Student: The target is a toxin from Sphingomonadaceae, possibly a single domain of it: MTSIAFAPGARNDLIDIWSYTFDHWGVEQADAYTADIHAALHAAADQSPKAQSINMVRAGYWRIRTGSHICYFTRADKDIIVMRILHERMDAASIL

The starting nanobody, numbered sequentially, is: QVQLVESGGGLVQPGGSLRLSCAASGSGIGFYLMGWYRQAPGEQRESVASMLLAFIPDYADSVKGRFTISRDNAKNTVALQMNSLKPEDTAVYYCHARTIKFGVYTEYWGQGTQVTVSS

Predicted complex (target, then binder):
């Protein structure tokens, strides 16, 4: 069906998010929060209207918010490639 | 430090199923890339399946559709469900954990569990 691929930066971001959440709230919360990120990405792959094109900031990029994080991704055919998952307070324009 | 102990290996007929389990002790496994490797006699150890978090699996082409990796970070376990087993799946299967954090490389191996697929 649709697939979600994770670029190396996004994989690293996920581990950092999991680790931070684990350190503060334990394993159940870390799993639940990253599962919510994954669910939002599935919604984005299914063309959720919550996914926004940000072509004016970076050509070909999209974003979708989940919790305190924003997932930045590109589309390839029916698949998405997650590039970064950044905290909402981060300056994405300078990072992307 | 992490210690890995595999279980669930054994003798099974072609077309059969086995479920391997890996119990981790020491620290939690949630931020490791967890996976399974195998080594047949006279062959190099090869990756079979790996899983980042609970939702990013990767599989060797030879096992796609037949094997399923899963993990439970609360219980510090990772499992490999092996269906439609073939004689060429015969090998010692090793649980493996590796960091993927930038600048940090740590890796752990279990002692292995034998899987034999034979009529």
């Amino acid at each position: 069906m649709t697939s979600i691929a994770f670029a190396p930066g996004a994989r690293n971001d996920l581990i950092d998010i999991w680790s931070y959440t684990f350190d503060h709230w334990g394993v159940e919360q870390a799993d639940a929060y990253t599962a919510d990120i994954h669910a939002a990405l599935h919604a984005a792959a299914d063309q959720s209207p919550k996914a926004q094109s940000i072509n004016m900031v970076r050509a070909g990029y999209w974003r979708i918010r989940t919790g305190s994080h924003i997932c930045y991704f590109t589309r390839a055919d029916k698949d998405i490639i997650v590039m970064r998952i950044l905290h909402e307070r981060m300056d994405a324009a300078s990072i992307l | 430090q992490v210690q890995l102990v595999e279980s669930g290996g054994g003798l099974v007929q072609p077309g059969g199923s086995l479920r391997l389990s890996c119990a981790a002790s020491g620290s939690g496994i949630g931020f490791y890339l967890m996976g399974w490797y195998r080594q047949a006699p006279g062959e190099q150890r090869e990756s079979v399946a790996s899983m980042l978090l609970a939702f990013i699996p990767d599989y060797a082409d030879s096992v796609k559709g037949r094997f399923t990796i899963s993990r439970d970070n609360a219980k510090n376990t990772v499992a490999l469900q092996m269906n439609s087993l073939k004689p060429e799946d015969t090998a010692v299967y090793y649980c493996h954990a590796r960091t993927i954090k930038f600048g940090v490389y740590t890796e752990y191996w279990g002692q292995g569990t034998q899987v034999t697929v034979s009529s």

Tutor: All structures and binding outcomes here are computed predictions, with no experiment behind them.

Student: In the first trial, are F55H and I56V a gain or a loss?

Tutor: Seemingly a large loss, with no reliable pose predicted. In the binder's CDR2, F55 packs against target L14, T34 and H38, and I56 against target F6. A more polar ring and a shorter neighbor may cover this largely hydrophobic patch poorly.

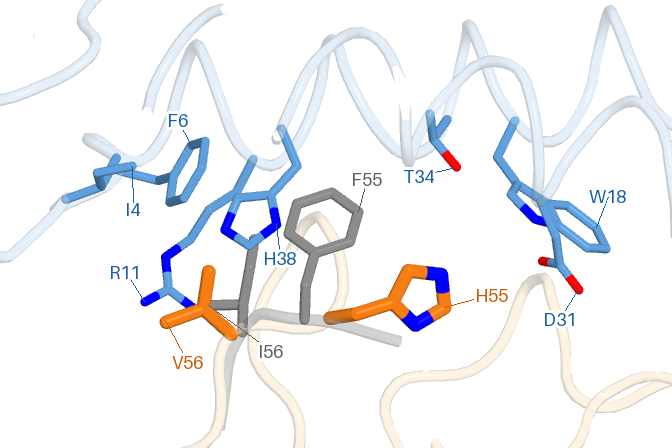
F55H and I56V on the earlier pose near target F6, T34 and H38, with old side chains gray, new ones orange and target residues blue. Only one of the repeated predictions is pictured each time, with dashes for its possible hydrogen bonds; some don't hold up in repeat predictions, and the text doesn't count them.

Student: Assume K101R and F102Y are introduced. Does binding drop?

Tutor: No, it's predicted to rise sharply, making this the parent. Both old CDR3 residues only graze the target. R101 forms a salt bridge with target D23 and a hydrogen bond to S19, plausibly helped by its long reach, while Y102 still touches only lightly. The mutations share the credit.

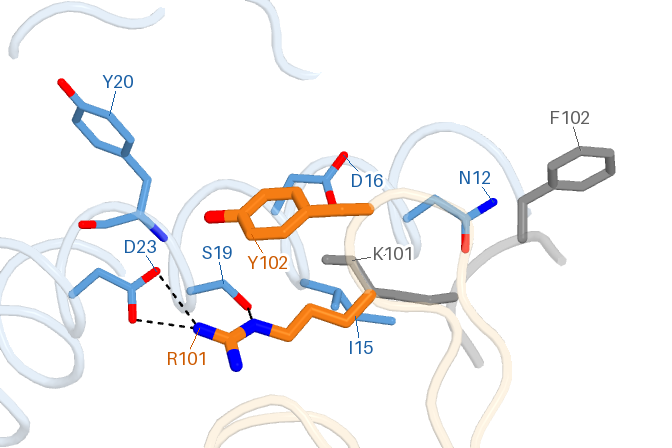
K101R and F102Y beside target D16, S19, Y20 and D23.

Student: Does binding rise after F55L and D58T?

Tutor: No, it falls steeply in the prediction. L55 gives up target F6 and L14, which the parent's ring reaches, and sits against T34, A35 and H38. Neutral T58 loses the salt bridge to target R11. Either change could be costly.

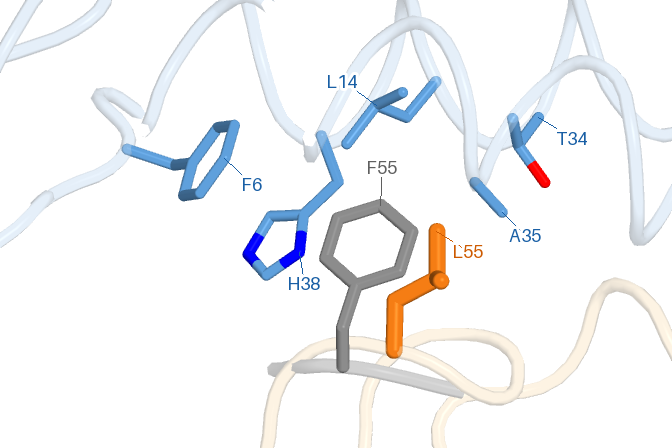
F55L with target F6, L14, T34, A35 and H38.

Student: True or false: F31L with F55L favors binding.

Tutor: False; the pair is predicted to disfavor it strongly. In CDR1, L31 keeps F31's contact with target W18 and adds F22, but L55 again misses F6 and L14. The binder's framework residue N73 also loses its hydrogen bond to target D31.

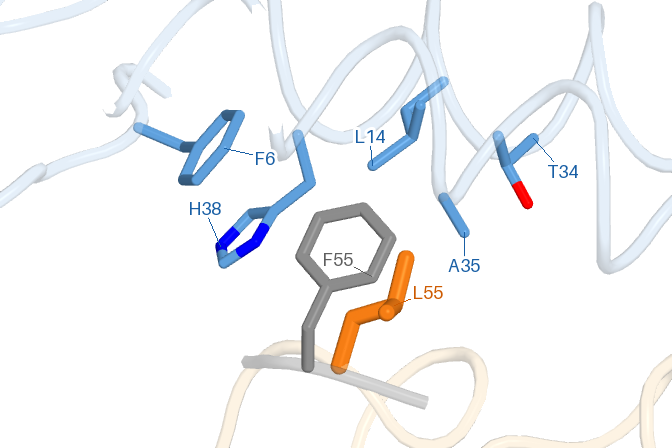
F55L near target F6, L14, T34 and H38.

Student: Which way does F31M shift affinity?

Tutor: Downward; affinity likely drops. M31 still lies against target W18, but the binder's R101 loses its hydrogen bond to S19. A rigid ring may seat this pose better than a flexible chain.

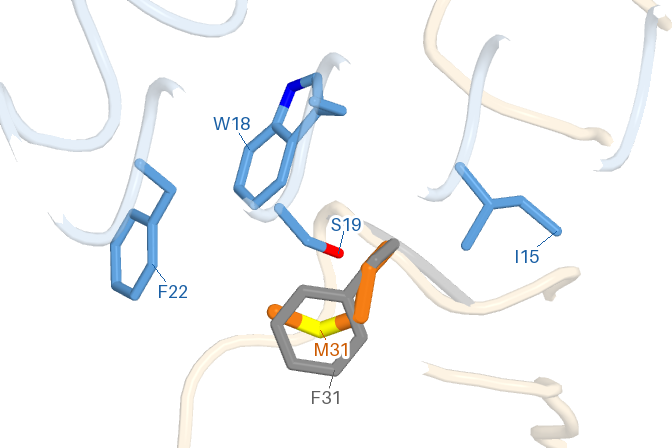
F31M among target I15, W18, S19 and F22.

Student: Would F31Y and I56F tighten or loosen the grip?

Tutor: Loosen it considerably, by prediction. Y31 retains target W18, and F56 extends beyond F6 to L14, H38 and L41. However, the binder's F55 loses F6 and L14, and its D58 parts from R11. The larger residue may be crowding its neighbors out.

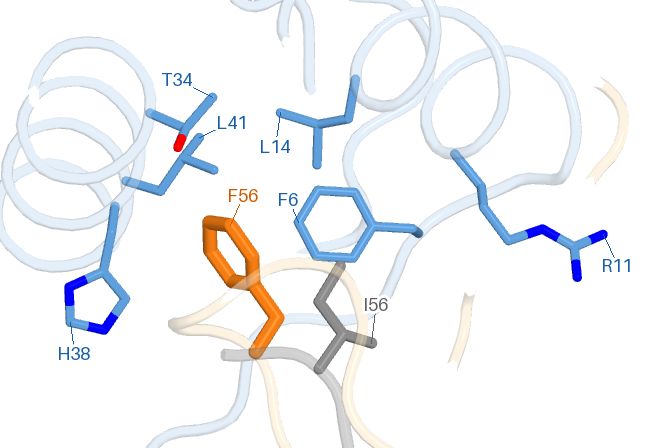
I56F with target F6, L14, H38 and L41.

Student: Are L52F and F55R a gain or a loss?

Tutor: Seemingly a heavy loss, leaving no trustworthy pose. The parent's L52 fits against target R11 and I15, where a ring may be too bulky, and R55 would bring charge to the hydrophobic patch around F6 and L14.

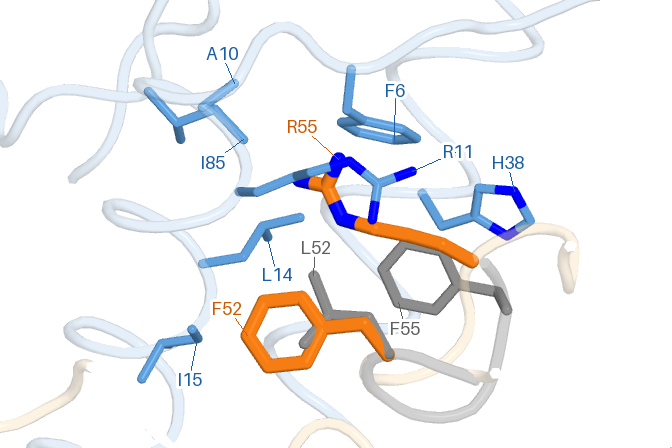
L52F and F55R on the earlier pose near target F6, R11, L14 and I15.

Student: Suppose Y102Q is introduced. Does binding drop?

Tutor: Yes, it's predicted to drop a long way. Y102 merely brushes target D16, S19, Y20 and D23, while Q102 holds no lasting contact. The binder's R101 also loses its hydrogen bond to S19, and F55 loses F6. I infer that tyrosine steadies the pose more than its light contacts suggest.

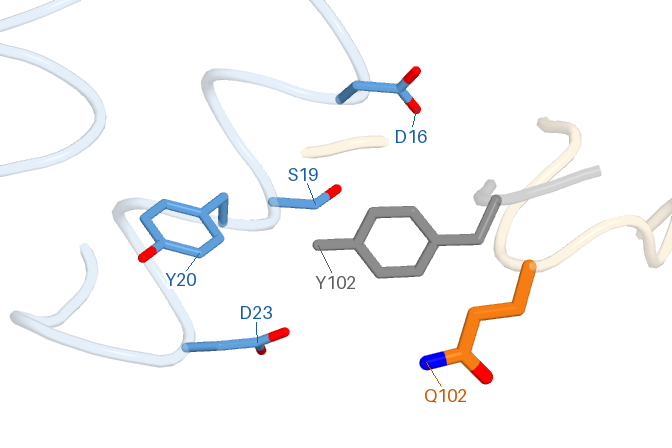
Y102Q beside target D16, S19, Y20 and D23.

Student: Does binding rise with L53I and Y102F?

Tutor: No, the prediction falls sharply and offers no dependable pose. The binder's L53 nestles among target L14, W18 and T34, where isoleucine's earlier branch may fit badly. F102 also lacks tyrosine's hydroxyl, so the cause is unresolved.

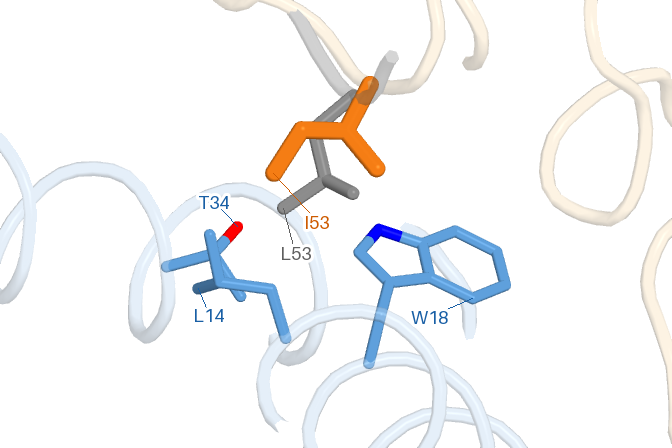
L53I among target L14, W18 and T34.

Student: True or false: R101S and Y102L favor binding.

Tutor: False; predicted binding is far weaker. S101 loses the bonds to target S19 and D23 and just grazes I15, while L102 makes no sustained contact. Serine is probably too short to bridge the gap.

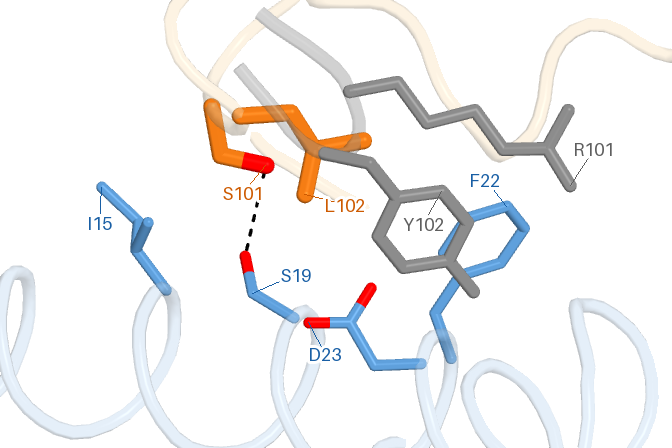
R101S and Y102L near target I15, S19, F22 and D23, with the old binder laid onto the new pose.

Student: Which way do F31L and R101T move affinity?

Tutor: Downward, likely by a lot. L31 again meets target W18 and F22, but T101 scarcely reaches S19 and loses D23. That fits a need for length at 101, though the missing ring at 31 may contribute.

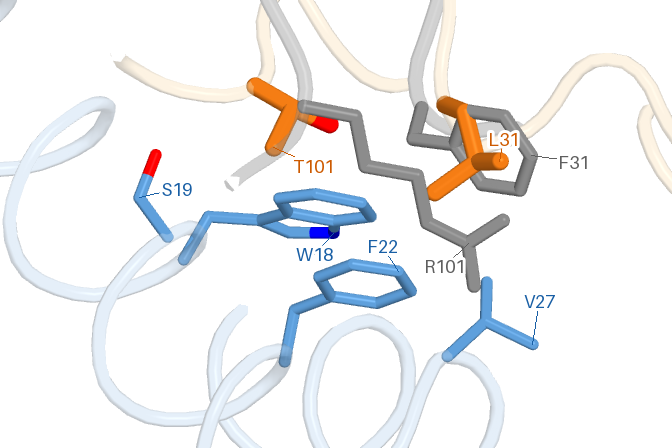
F31L and R101T near target W18, S19 and F22, with the old binder laid onto the new pose.

Student: Would L52F and R101G tighten or loosen the grip?

Tutor: Loosen it greatly, it seems, as no convincing pose emerges. Glycine removes the side chain that reaches target S19 and D23, and F52 may again crowd R11 and I15.

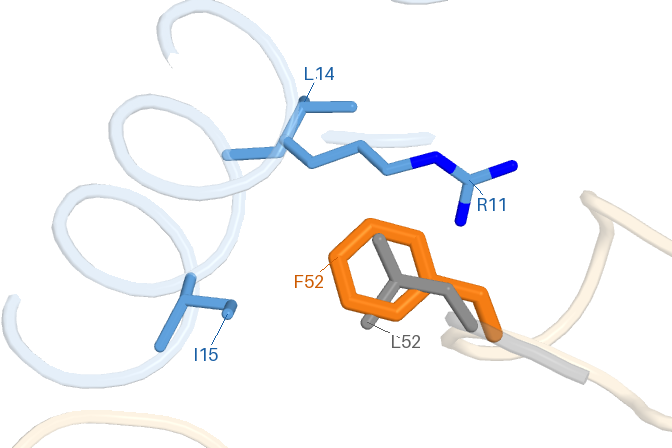
L52F near target R11, L14 and I15.

Student: Are F31D and L53I a gain or a loss?

Tutor: Seemingly a major loss, with the pose left uncertain. Both parent residues lean on target W18. Aspartate is a poor partner for that broad ring, and isoleucine reshapes the neighboring contact, so either could be responsible.

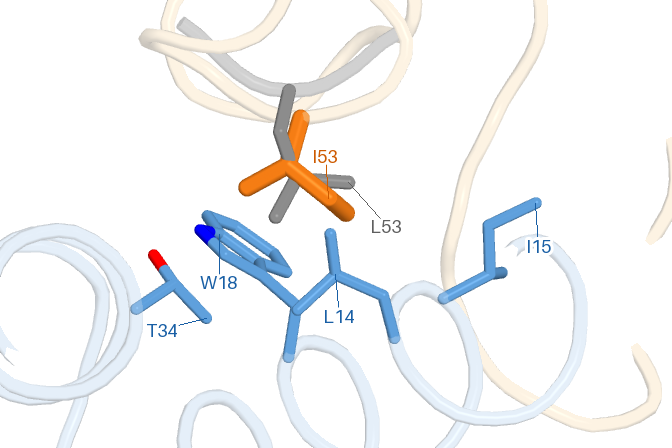
L53I with target L14, I15, W18 and T34.

Student: Assume P57A is introduced. Does binding drop?

Tutor: No, it's predicted to rise, and this becomes the parent. Neither proline nor alanine touches the target consistently, so contacts don't explain it. Perhaps removing proline's backbone constraint lets CDR2 settle more comfortably.

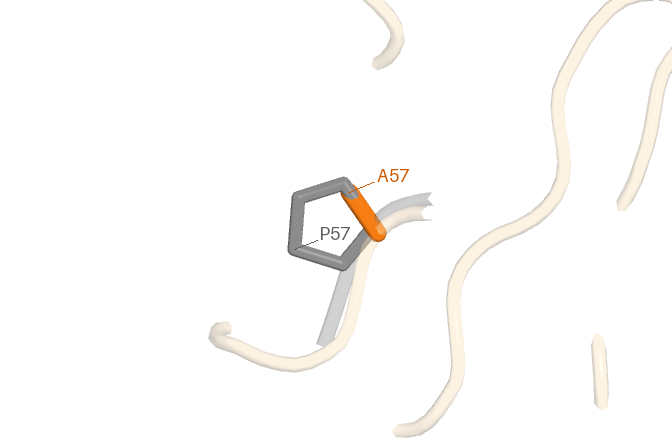
P57A, with no target residue close enough to draw.

Student: Does binding rise after A54S and I100K?

Tutor: Yes, it rises substantially in the prediction, giving a new parent. I100 only skims target I15, whereas positively charged K100 forms a salt bridge with D16 and a backbone hydrogen bond with S19. The pose shifts: the binder's Y32 settles on I15 and W18, F31 leaves W18, and R101 gains F22. Position 54 has no stable contact either way, so lysine is the likelier cause, though it isn't tested alone.

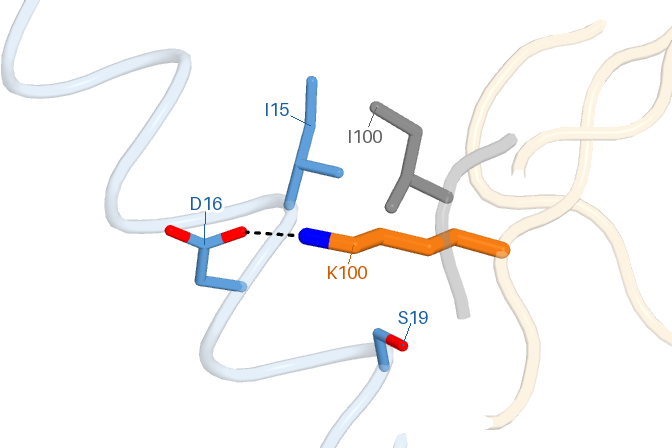
I100K beside target I15, D16 and S19, with the old binder laid onto the new pose.

Student: True or false: L52P and Y102R favor binding.

Tutor: False; the prediction is much worse, without a credible pose. Proline may distort CDR2 and forfeit leucine's packing on target R11 and I15. Arginine replaces a tyrosine that now rests on target D23 and shares a backbone hydrogen bond with it.

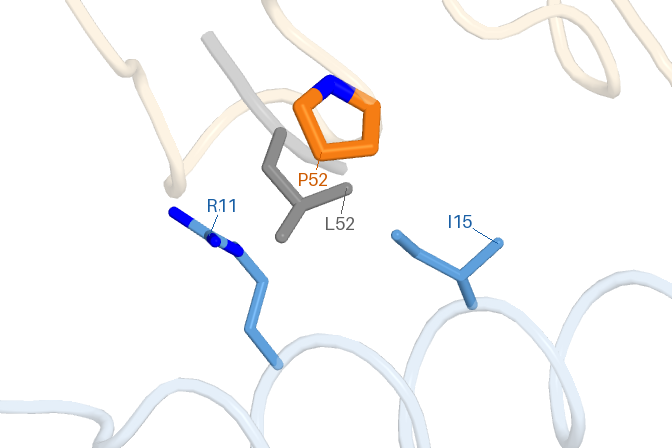
L52P near target R11 and I15.

Student: Which way do I29V and R101L shift affinity?

Tutor: Neither direction; affinity is likely about unchanged, so the parent stays. V29, like I29, brushes target F22 and V27. L101 loses the salt bridge yet packs against F22 and D23. In this pose, reach and packing may serve as well as charge.

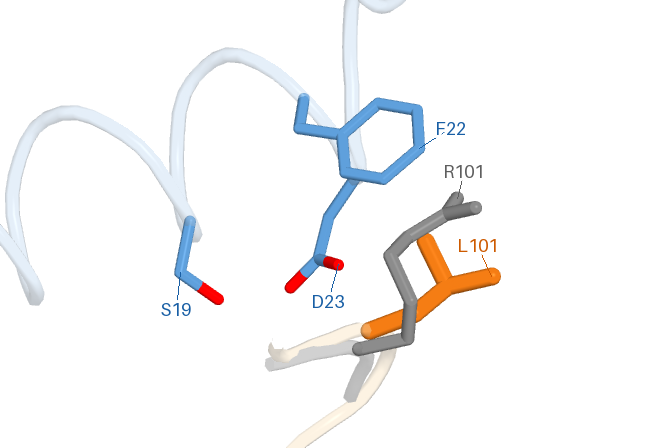
R101L beside target S19, F22 and D23.

Student: Which design is best overall?

Tutor: The one carrying A54S, P57A, I100K, K101R and F102Y, predicted to bind far better than the start: QVQLVESGGGLVQPGGSLRLSCAASGSGIGFYLMGWYRQAPGEQRESVASMLLSFIADYADSVKGRFTISRDNAKNTVALQMNSLKPEDTAVYYCHARTKRYGVYTEYWGQGTQVTVSS

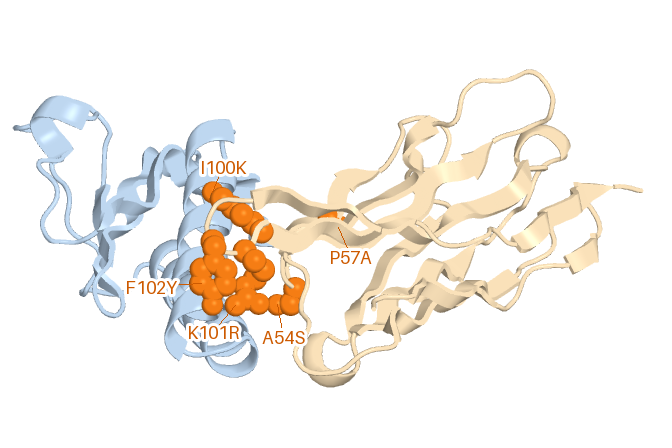
The final complex, with the target pale blue, the binder pale orange and side chains that differ from the start as orange spheres.

Student: What does this target want from a binder?

Tutor: The predictions favor hydrophobic CDR2 residues along its helical face: L52 on target R11 and I15, L53 on L14, W18 and T34, F55 on F6, L14 and H38, and I56 on F6. The binder's acidic D58 pairs with R11, and its aromatic Y32 covers I15 and W18. In CDR3, they favor lysine at 100 for target D16, arginine or leucine at 101 for F22 and D23, and tyrosine at 102 beside D23. Alanine is preferred to proline at 57.

They disfavor methionine at 31, glutamine at 102, short side chains at 101, losing the ring at 55, and reshaping 52, 53 or 56. Apart from the first two, those warnings come from paired mutations, so the blame remains uncertain.